# A helical minibinder for bis(5'-nucleosyl)-tetraphosphatase

The surface this binder covers is a stretch of helix and its neighbouring loops, rich in glutamate, on bis(5'-nucleosyl)-tetraphosphatase [asymmetrical] from Pancrustacea. All structures and binding outcomes here come from computer prediction, with nothing measured in a laboratory.

Target sequence: MNNVPLRAAGTLLFRVISNEIQYLLMQASDGEHHWSPPKGHLEEGENEREAAVRETVEEAGIGLQDYDILNFKESLSYEVKGRPKVSVYFLARLKDPNKKITMSEEHQDYKWLNLKMAKDIAQFQDLCSLLDRCEEFIRTNCDM

The starting binder has 86 residues: QQQQRSDRRYAERLQVAREYYQQLIQAARRKARGATSRRGRREQRAIAARLQLRYARFLQRMQRRRLRYLYRQRRRGRRQQRRQRQ

Here is the predicted structure of the unmutated complex.
């Protein structure tokens, strides 16, 4: 049955450095080399939070001890090749803003980008809108 | 030098993931040893087993991607060598 949605989860990881909010985006090695936060499909028996944490370890080398997951998450719903897909992003703050990112061969680059630059490089409307809402949440709820 | 840096990054990713999975597996095993019921013990052992399977799948994906990466690097090297030799 092909109507079951594909489920993915990831972290929208940010850091604050010199009073600037910066988001982690990673460039895929394959396809059109899109920029997005680390994310991937849920595995059997895995909930969305577990998948987001696992994918962040696997793709960025950042473990759960390295960040705090905030009380903000959002789902983006879209279709991939005619099949519905739901991706859940958990907003997370990096504890040490200088923590090293160790990317996989799935990615060819990564960047820490402020809101304007993140939106420019990501280019997908739903991700850009999510980044706007993340920025608002951070500025309302987090010390800088 | 570029290959050596890639090998070091690959090893670092494996180490971070190993620590992540080992921490979770050991926590489930400790909870199983401290369980006050057979049901609780069985549940924690099931959690540890699922984590071991996820870790094995992760290692398989990493190996496949590493081999694909190395294959692509070897092809680029062969093309450069053939053009230089003429």

The binder's first helix lays Tyr20 and Tyr21 against the target's helix, while its second offers arginines to the target's glutamates. Each round is compared with the parent sequence, meaning the best design so far.

## The charged contacts and the target's helix

Q: What happens with lysine in place of the binder's Arg13 and glycine in place of its Arg72?

A: Predicted binding is about the same, and the parent stays. Arg13 lies against the target's Thr102 and Ser104 and forms a salt bridge with Glu105, while Arg72 has no stable contact. The variant cannot be placed reliably, so whether lysine keeps that bridge is unknown.

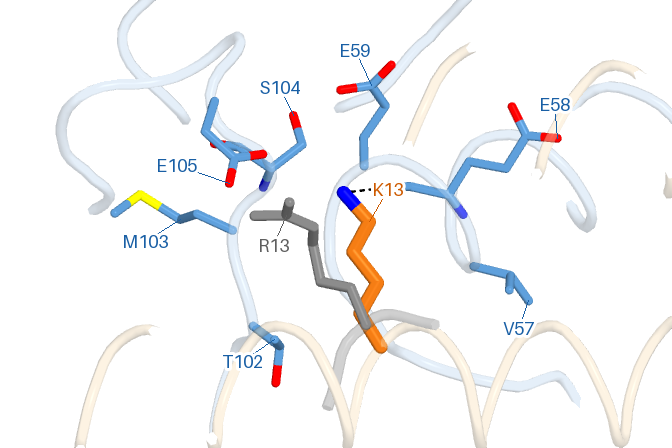
Lysine in place of binder Arg13 near target Thr102, Ser104 and Glu105, with the old side chain gray, the new one orange and the target's residues blue. These views use one predicted model apiece and draw its polar contacts as dashes; only those that persist from model to model count as bonds in the text.

Q: How does the binder fare with glutamine in place of Arg45?

A: It is expected to bind much as before, and the parent is retained. Neither side chain at this position on the second helix holds a contact with the target, which probably explains why the charge is dispensable.

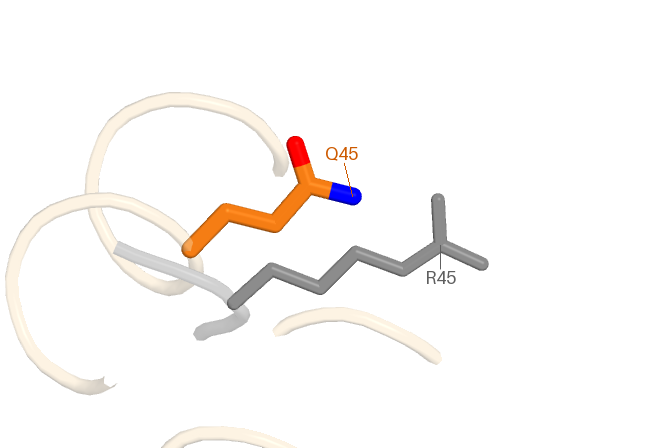
Glutamine in place of binder Arg45, with no target residue near enough to draw.

Q: What about glutamate in place of the binder's Tyr20, with proline in place of its Arg61?

A: This variant is predicted to bind worse and is dropped. In the parent, Tyr20 covers the target's Val53, Arg54 and Val57, and Arg61 pairs with target Glu58. The new pose is uncertain. Either a charge against the valines or a proline disrupting the second helix could be responsible.

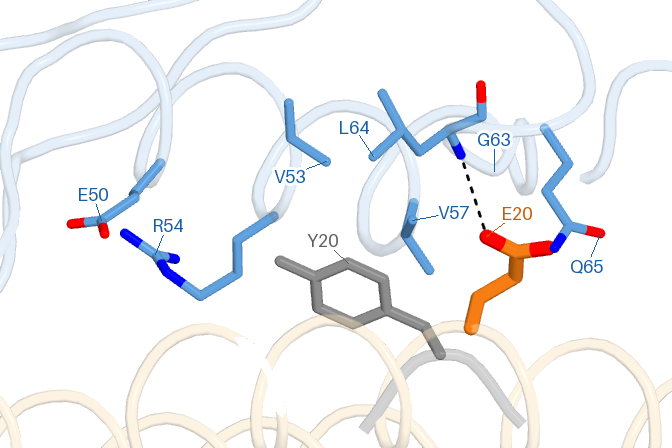
Glutamate in place of binder Tyr20, near target Val53, Arg54 and Val57.

Q: Does anything change with isoleucine in place of the binder's Phe58 and lysine in place of its Arg65?

A: Predicted binding hardly moves, so the parent stays. Phe58 rests on the target's Glu58, and Arg65 both touches and forms a salt bridge with target Glu106. Without a dependable pose for the variant, we cannot tell whether these contacts survive.

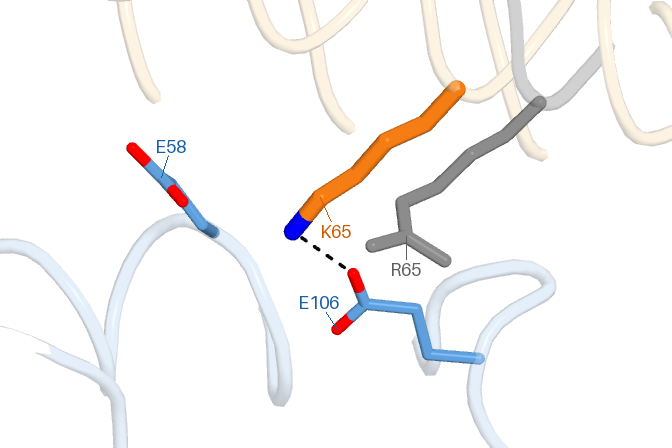
Lysine in place of binder Arg65, with target Glu58 and Glu106.

Q: What does valine in place of the binder's Ala17 do?

A: The design is expected to be a stronger binder and becomes the parent sequence. Alanine, on the first helix, only grazes the target's Val57, whereas valine sits against both Val57 and Glu58. Its two extra methyl groups probably fill spare room between the helices, and as the sole mutation it earns the credit.

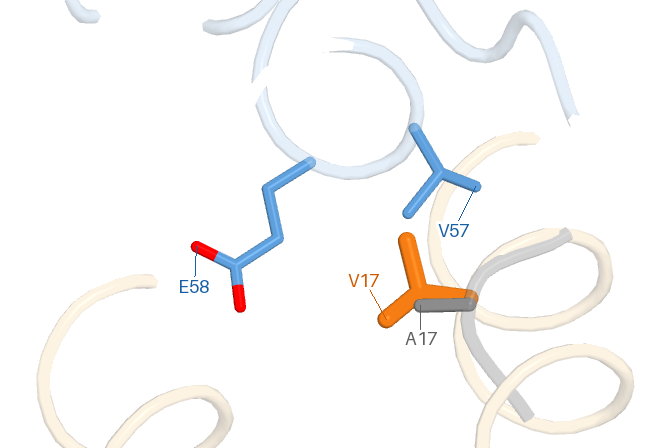
Valine in place of binder Ala17, beside target Val57 and Glu58.

## The loops on either side

Q: What follows from glutamine in place of the binder's Arg9 and leucine in place of its Arg65?

A: The pair is predicted to bind better, and both mutations are carried forward. Arg9 just brushes the target's Thr102, and Gln9 has no lasting contact here. Leu65 gives up the salt bridge to target Glu106 but still lies against it, suggesting that nonpolar contact suffices. A close approach between the positive charges of binder Arg61 and target Arg54 also disappears. Neither mutation can be credited alone.

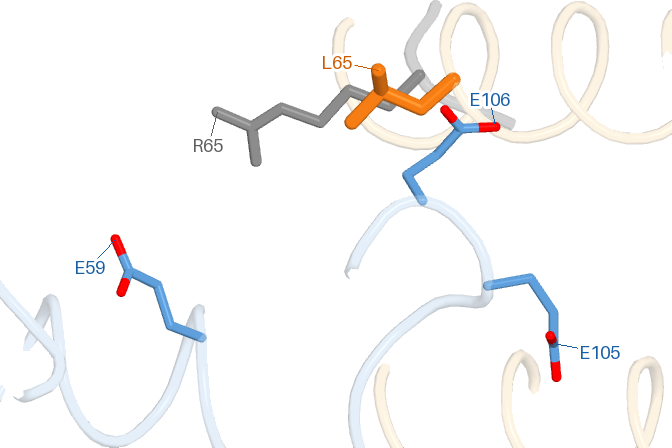
Leucine in place of binder Arg65, near target Glu59, Glu105 and Glu106.

Q: How about histidine in place of the binder's Ser6 and lysine in place of its Arg50?

A: The prediction is a weaker binder, which is set aside. His6 gains a hydrogen bond to the target's Glu105, where serine made no contact, but Lys50 loses arginine's light touch on target Glu44 and Gly45. The binder's Arg54 also loses its salt bridge with target Glu46 and its contact with the target's own Arg54. These losses may outweigh the new bond.

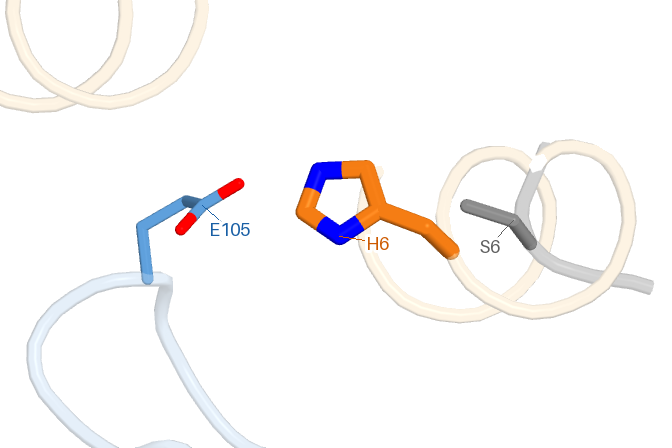
Histidine in place of binder Ser6, next to target Glu105.

Q: What is the effect of threonine in place of the binder's Arg54?

A: The variant is predicted to bind far worse, and the parent stands. This arginine on the second helix spans the target's Glu43, Glu46 and Arg54, with a hydrogen bond to the Glu44 backbone and a salt bridge to Glu46. Threonine reaches only Glu43 and is presumably too short for the site. New contacts from binder Tyr21 to target Arg54 and from binder Arg57 to target Glu43 do not compensate.

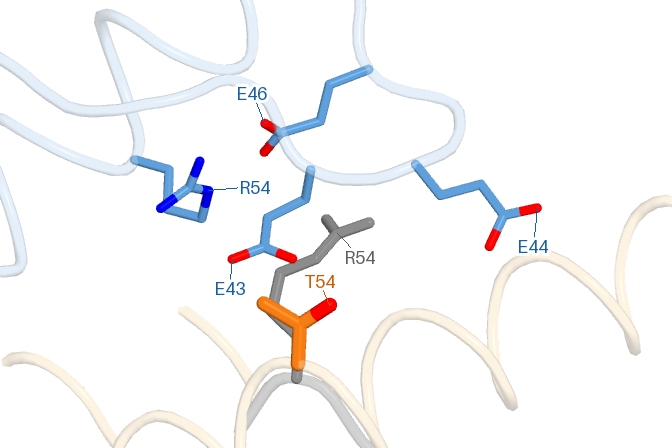
Threonine in place of binder Arg54, facing target Glu43, Glu44, Glu46 and Arg54.

## The middle of the patch and its margins

Q: Where do isoleucine in place of the binder's Val16 and tyrosine in place of its Phe58 lead?

A: Together they are predicted to bind better, giving a new parent sequence. Residue 16 still meets the target's Gly61, and residue 58 still rests on target Glu58. Slightly larger side chains may fit more snugly, but the unchanged contacts do not explain the gain or show which mutation supplies it.

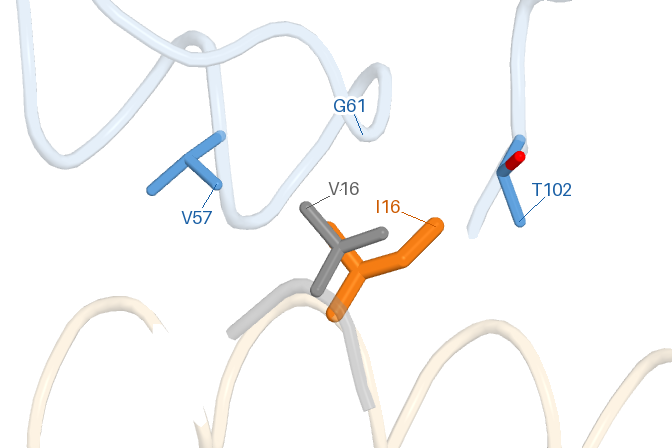
Isoleucine in place of binder Val16, near target Val57, Gly61 and Thr102.

Q: What comes of lysine in place of the binder's Met62?

A: A weaker binder is expected, so methionine stays. Met62 lightly touches the target's Ser104 and Glu106. Lysine forms a salt bridge with target Glu105 instead, and binder Tyr10 also comes to lie against that glutamate. The added contacts do not account for the decline, though the cost of taking a charged group partly out of water might.

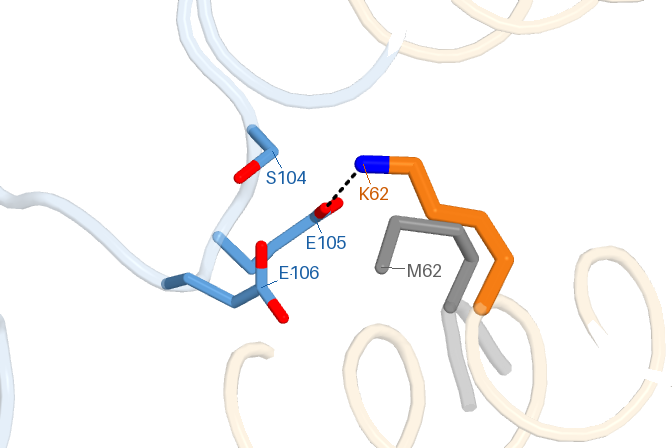
Lysine in place of binder Met62, by target Ser104, Glu105 and Glu106.

Q: How does the design respond to lysine in place of its Tyr20 and leucine in place of its Arg50?

A: It is expected to be a much weaker binder, and both mutations are discarded. The parent's Tyr20 lies on the target's Arg54 and Val57, while Arg50 skims target Glu44 and Gly45. No trustworthy pose emerges for the variant. Trading a ring for a positive charge beside a target arginine is a plausible cause, but leucine may contribute.

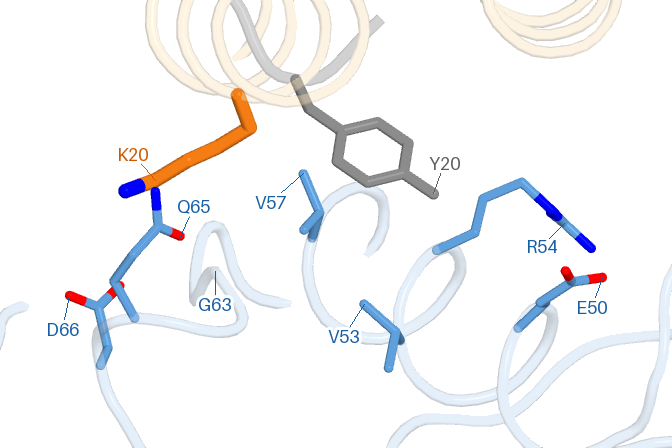
Lysine in place of binder Tyr20, near target Val53, Arg54 and Val57.

Q: What happens with leucine in place of the binder's Arg13 and tyrosine in place of its Arg54?

A: This design is predicted to bind better and takes over as the parent. Leu13 stays against the target's Thr102 and Ser104, though it loses the Glu105 salt bridge and a hydrogen bond to the Met103 backbone. Tyr54 keeps arginine's contacts with target Glu43, Glu46 and Arg54, and the bond to the Glu44 backbone. It sheds both the Glu46 salt bridge and the like-charge encounter with target Arg54.

Elsewhere, binder Glu12 gains contact with target Thr102, Tyr21 with target Arg54, and Arg57 with target Glu43. Recalling threonine, we can infer that position 54 needs reach more than charge, although this round cannot separate tyrosine's effect from leucine's.

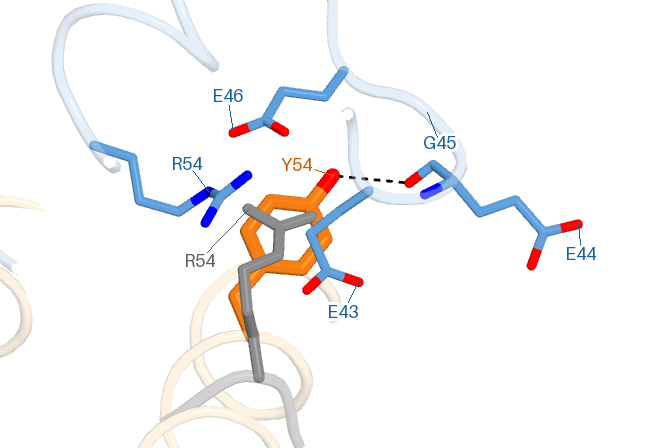
Tyrosine in place of binder Arg54, beside target Glu43, Glu44, Gly45, Glu46 and Arg54.

## The binder's first helix and tail

Q: What about aspartate in place of the binder's Glu19 and glutamine in place of its Arg30?

A: Predicted binding is essentially unchanged, and the parent is kept. Both positions are on the first helix and engage no target residue before or after, which likely explains their tolerance.

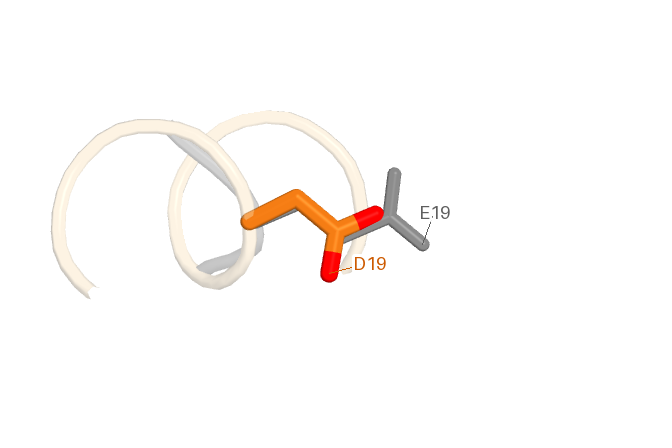
Aspartate in place of binder Glu19, with no target residue within drawing range.

Q: And glutamine in place of both Ala11 and Arg82 of the binder?

A: The variant is expected to bind about as well as the parent, which remains. Position 11 on the first helix and position 82 in the tail make no consistent target contact with either side chain.

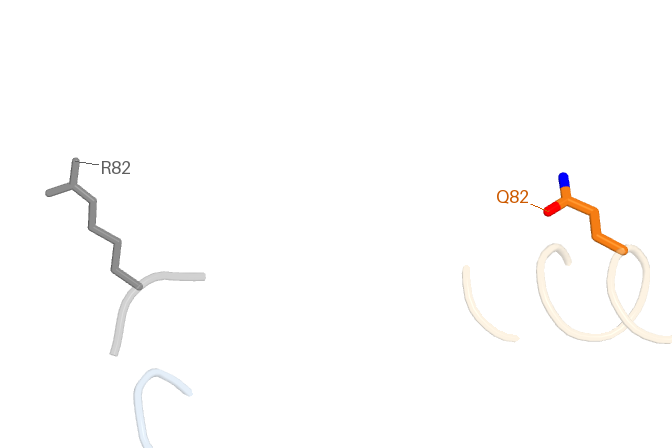
Glutamine in place of binder Arg82, with the old binder laid onto the new pose and no target residue close enough to show.

Q: What results from phenylalanine in place of the binder's Tyr20 and tyrosine in place of its Arg85?

A: The design is predicted to bind much worse and is not kept. The pose moves: Phe20 lies on the target's Val53 and Val57, where tyrosine lay on Arg54 and Val57. Binder Glu12 loses contact with target Thr102, as does binder Arg50 with target Gly45. Since residue 85 stays clear of the target, the missing hydroxyl is the likelier cause, though it is not tested alone and no hydrogen bond is seen for it.

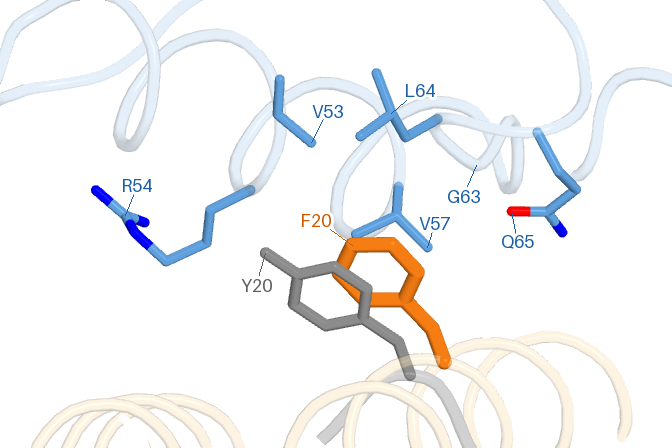
Phenylalanine in place of binder Tyr20, near target Val53, Arg54 and Val57.

Q: How do arginine in place of the binder's Val17 and tyrosine in place of its Arg83 fare?

A: A far weaker binder is expected, and the parent is retained. Val17 sits against the target's Glu58, while Arg83 in the tail has no regular partner. The variant's position on the target is uncertain. Arginine could in principle pair with Glu58, but it is probably too bulky for a space that suits valine.

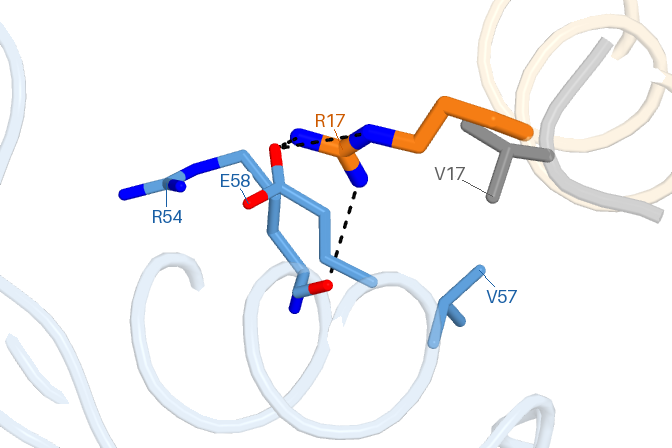
Arginine in place of binder Val17, near target Arg54, Val57 and Glu58.

## The whole interface

The best design comes from round 12 and carries Gln9, Leu13, Ile16, Val17, Tyr54, Tyr58 and Leu65. It is predicted to bind far better than the starting design, with a confidently modelled interface.

Final sequence: QQQQRSDRQYAELLQIVREYYQQLIQAARRKARGATSRRGRREQRAIAARLQLYYARYLQRMQRLRLRYLYRQRRRGRRQQRRQRQ

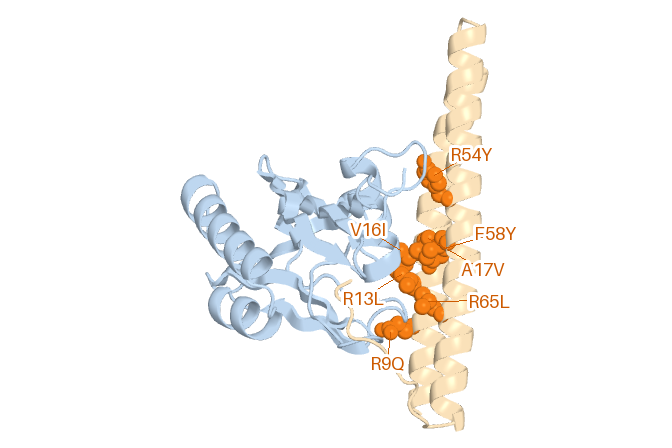
The final complex, with the target pale blue, the binder pale orange and the side chains that differ from the start as orange spheres.

On the target's helix, the predictions favor close packing: a compact nonpolar side chain at binder position 17 against Glu58, and tyrosine at 20 over Arg54 and Val57. The favored design supports these with Ile16 on target Gly61, and with Tyr21 and Tyr58 at target Glu58. For the target's loop from Glu43 to Glu46, the predictions favor a long side chain at binder position 54 that can hydrogen-bond to the backbone, such as tyrosine. Along the loop from Thr102 to Glu106, they accept leucine at binder positions 13 and 65 and prefer methionine to lysine at 62.

Salt bridges accompany this packing, from binder Glu12 to target Lys100 and from binder Arg57, Arg61, Arg66 and Arg68 to the target's acidic residues. The predictions argue against shortening residue 54, and more tentatively against replacing Tyr20 or crowding position 17. Acidic as this surface is, they favor side chains that fit it over simply adding positive charge.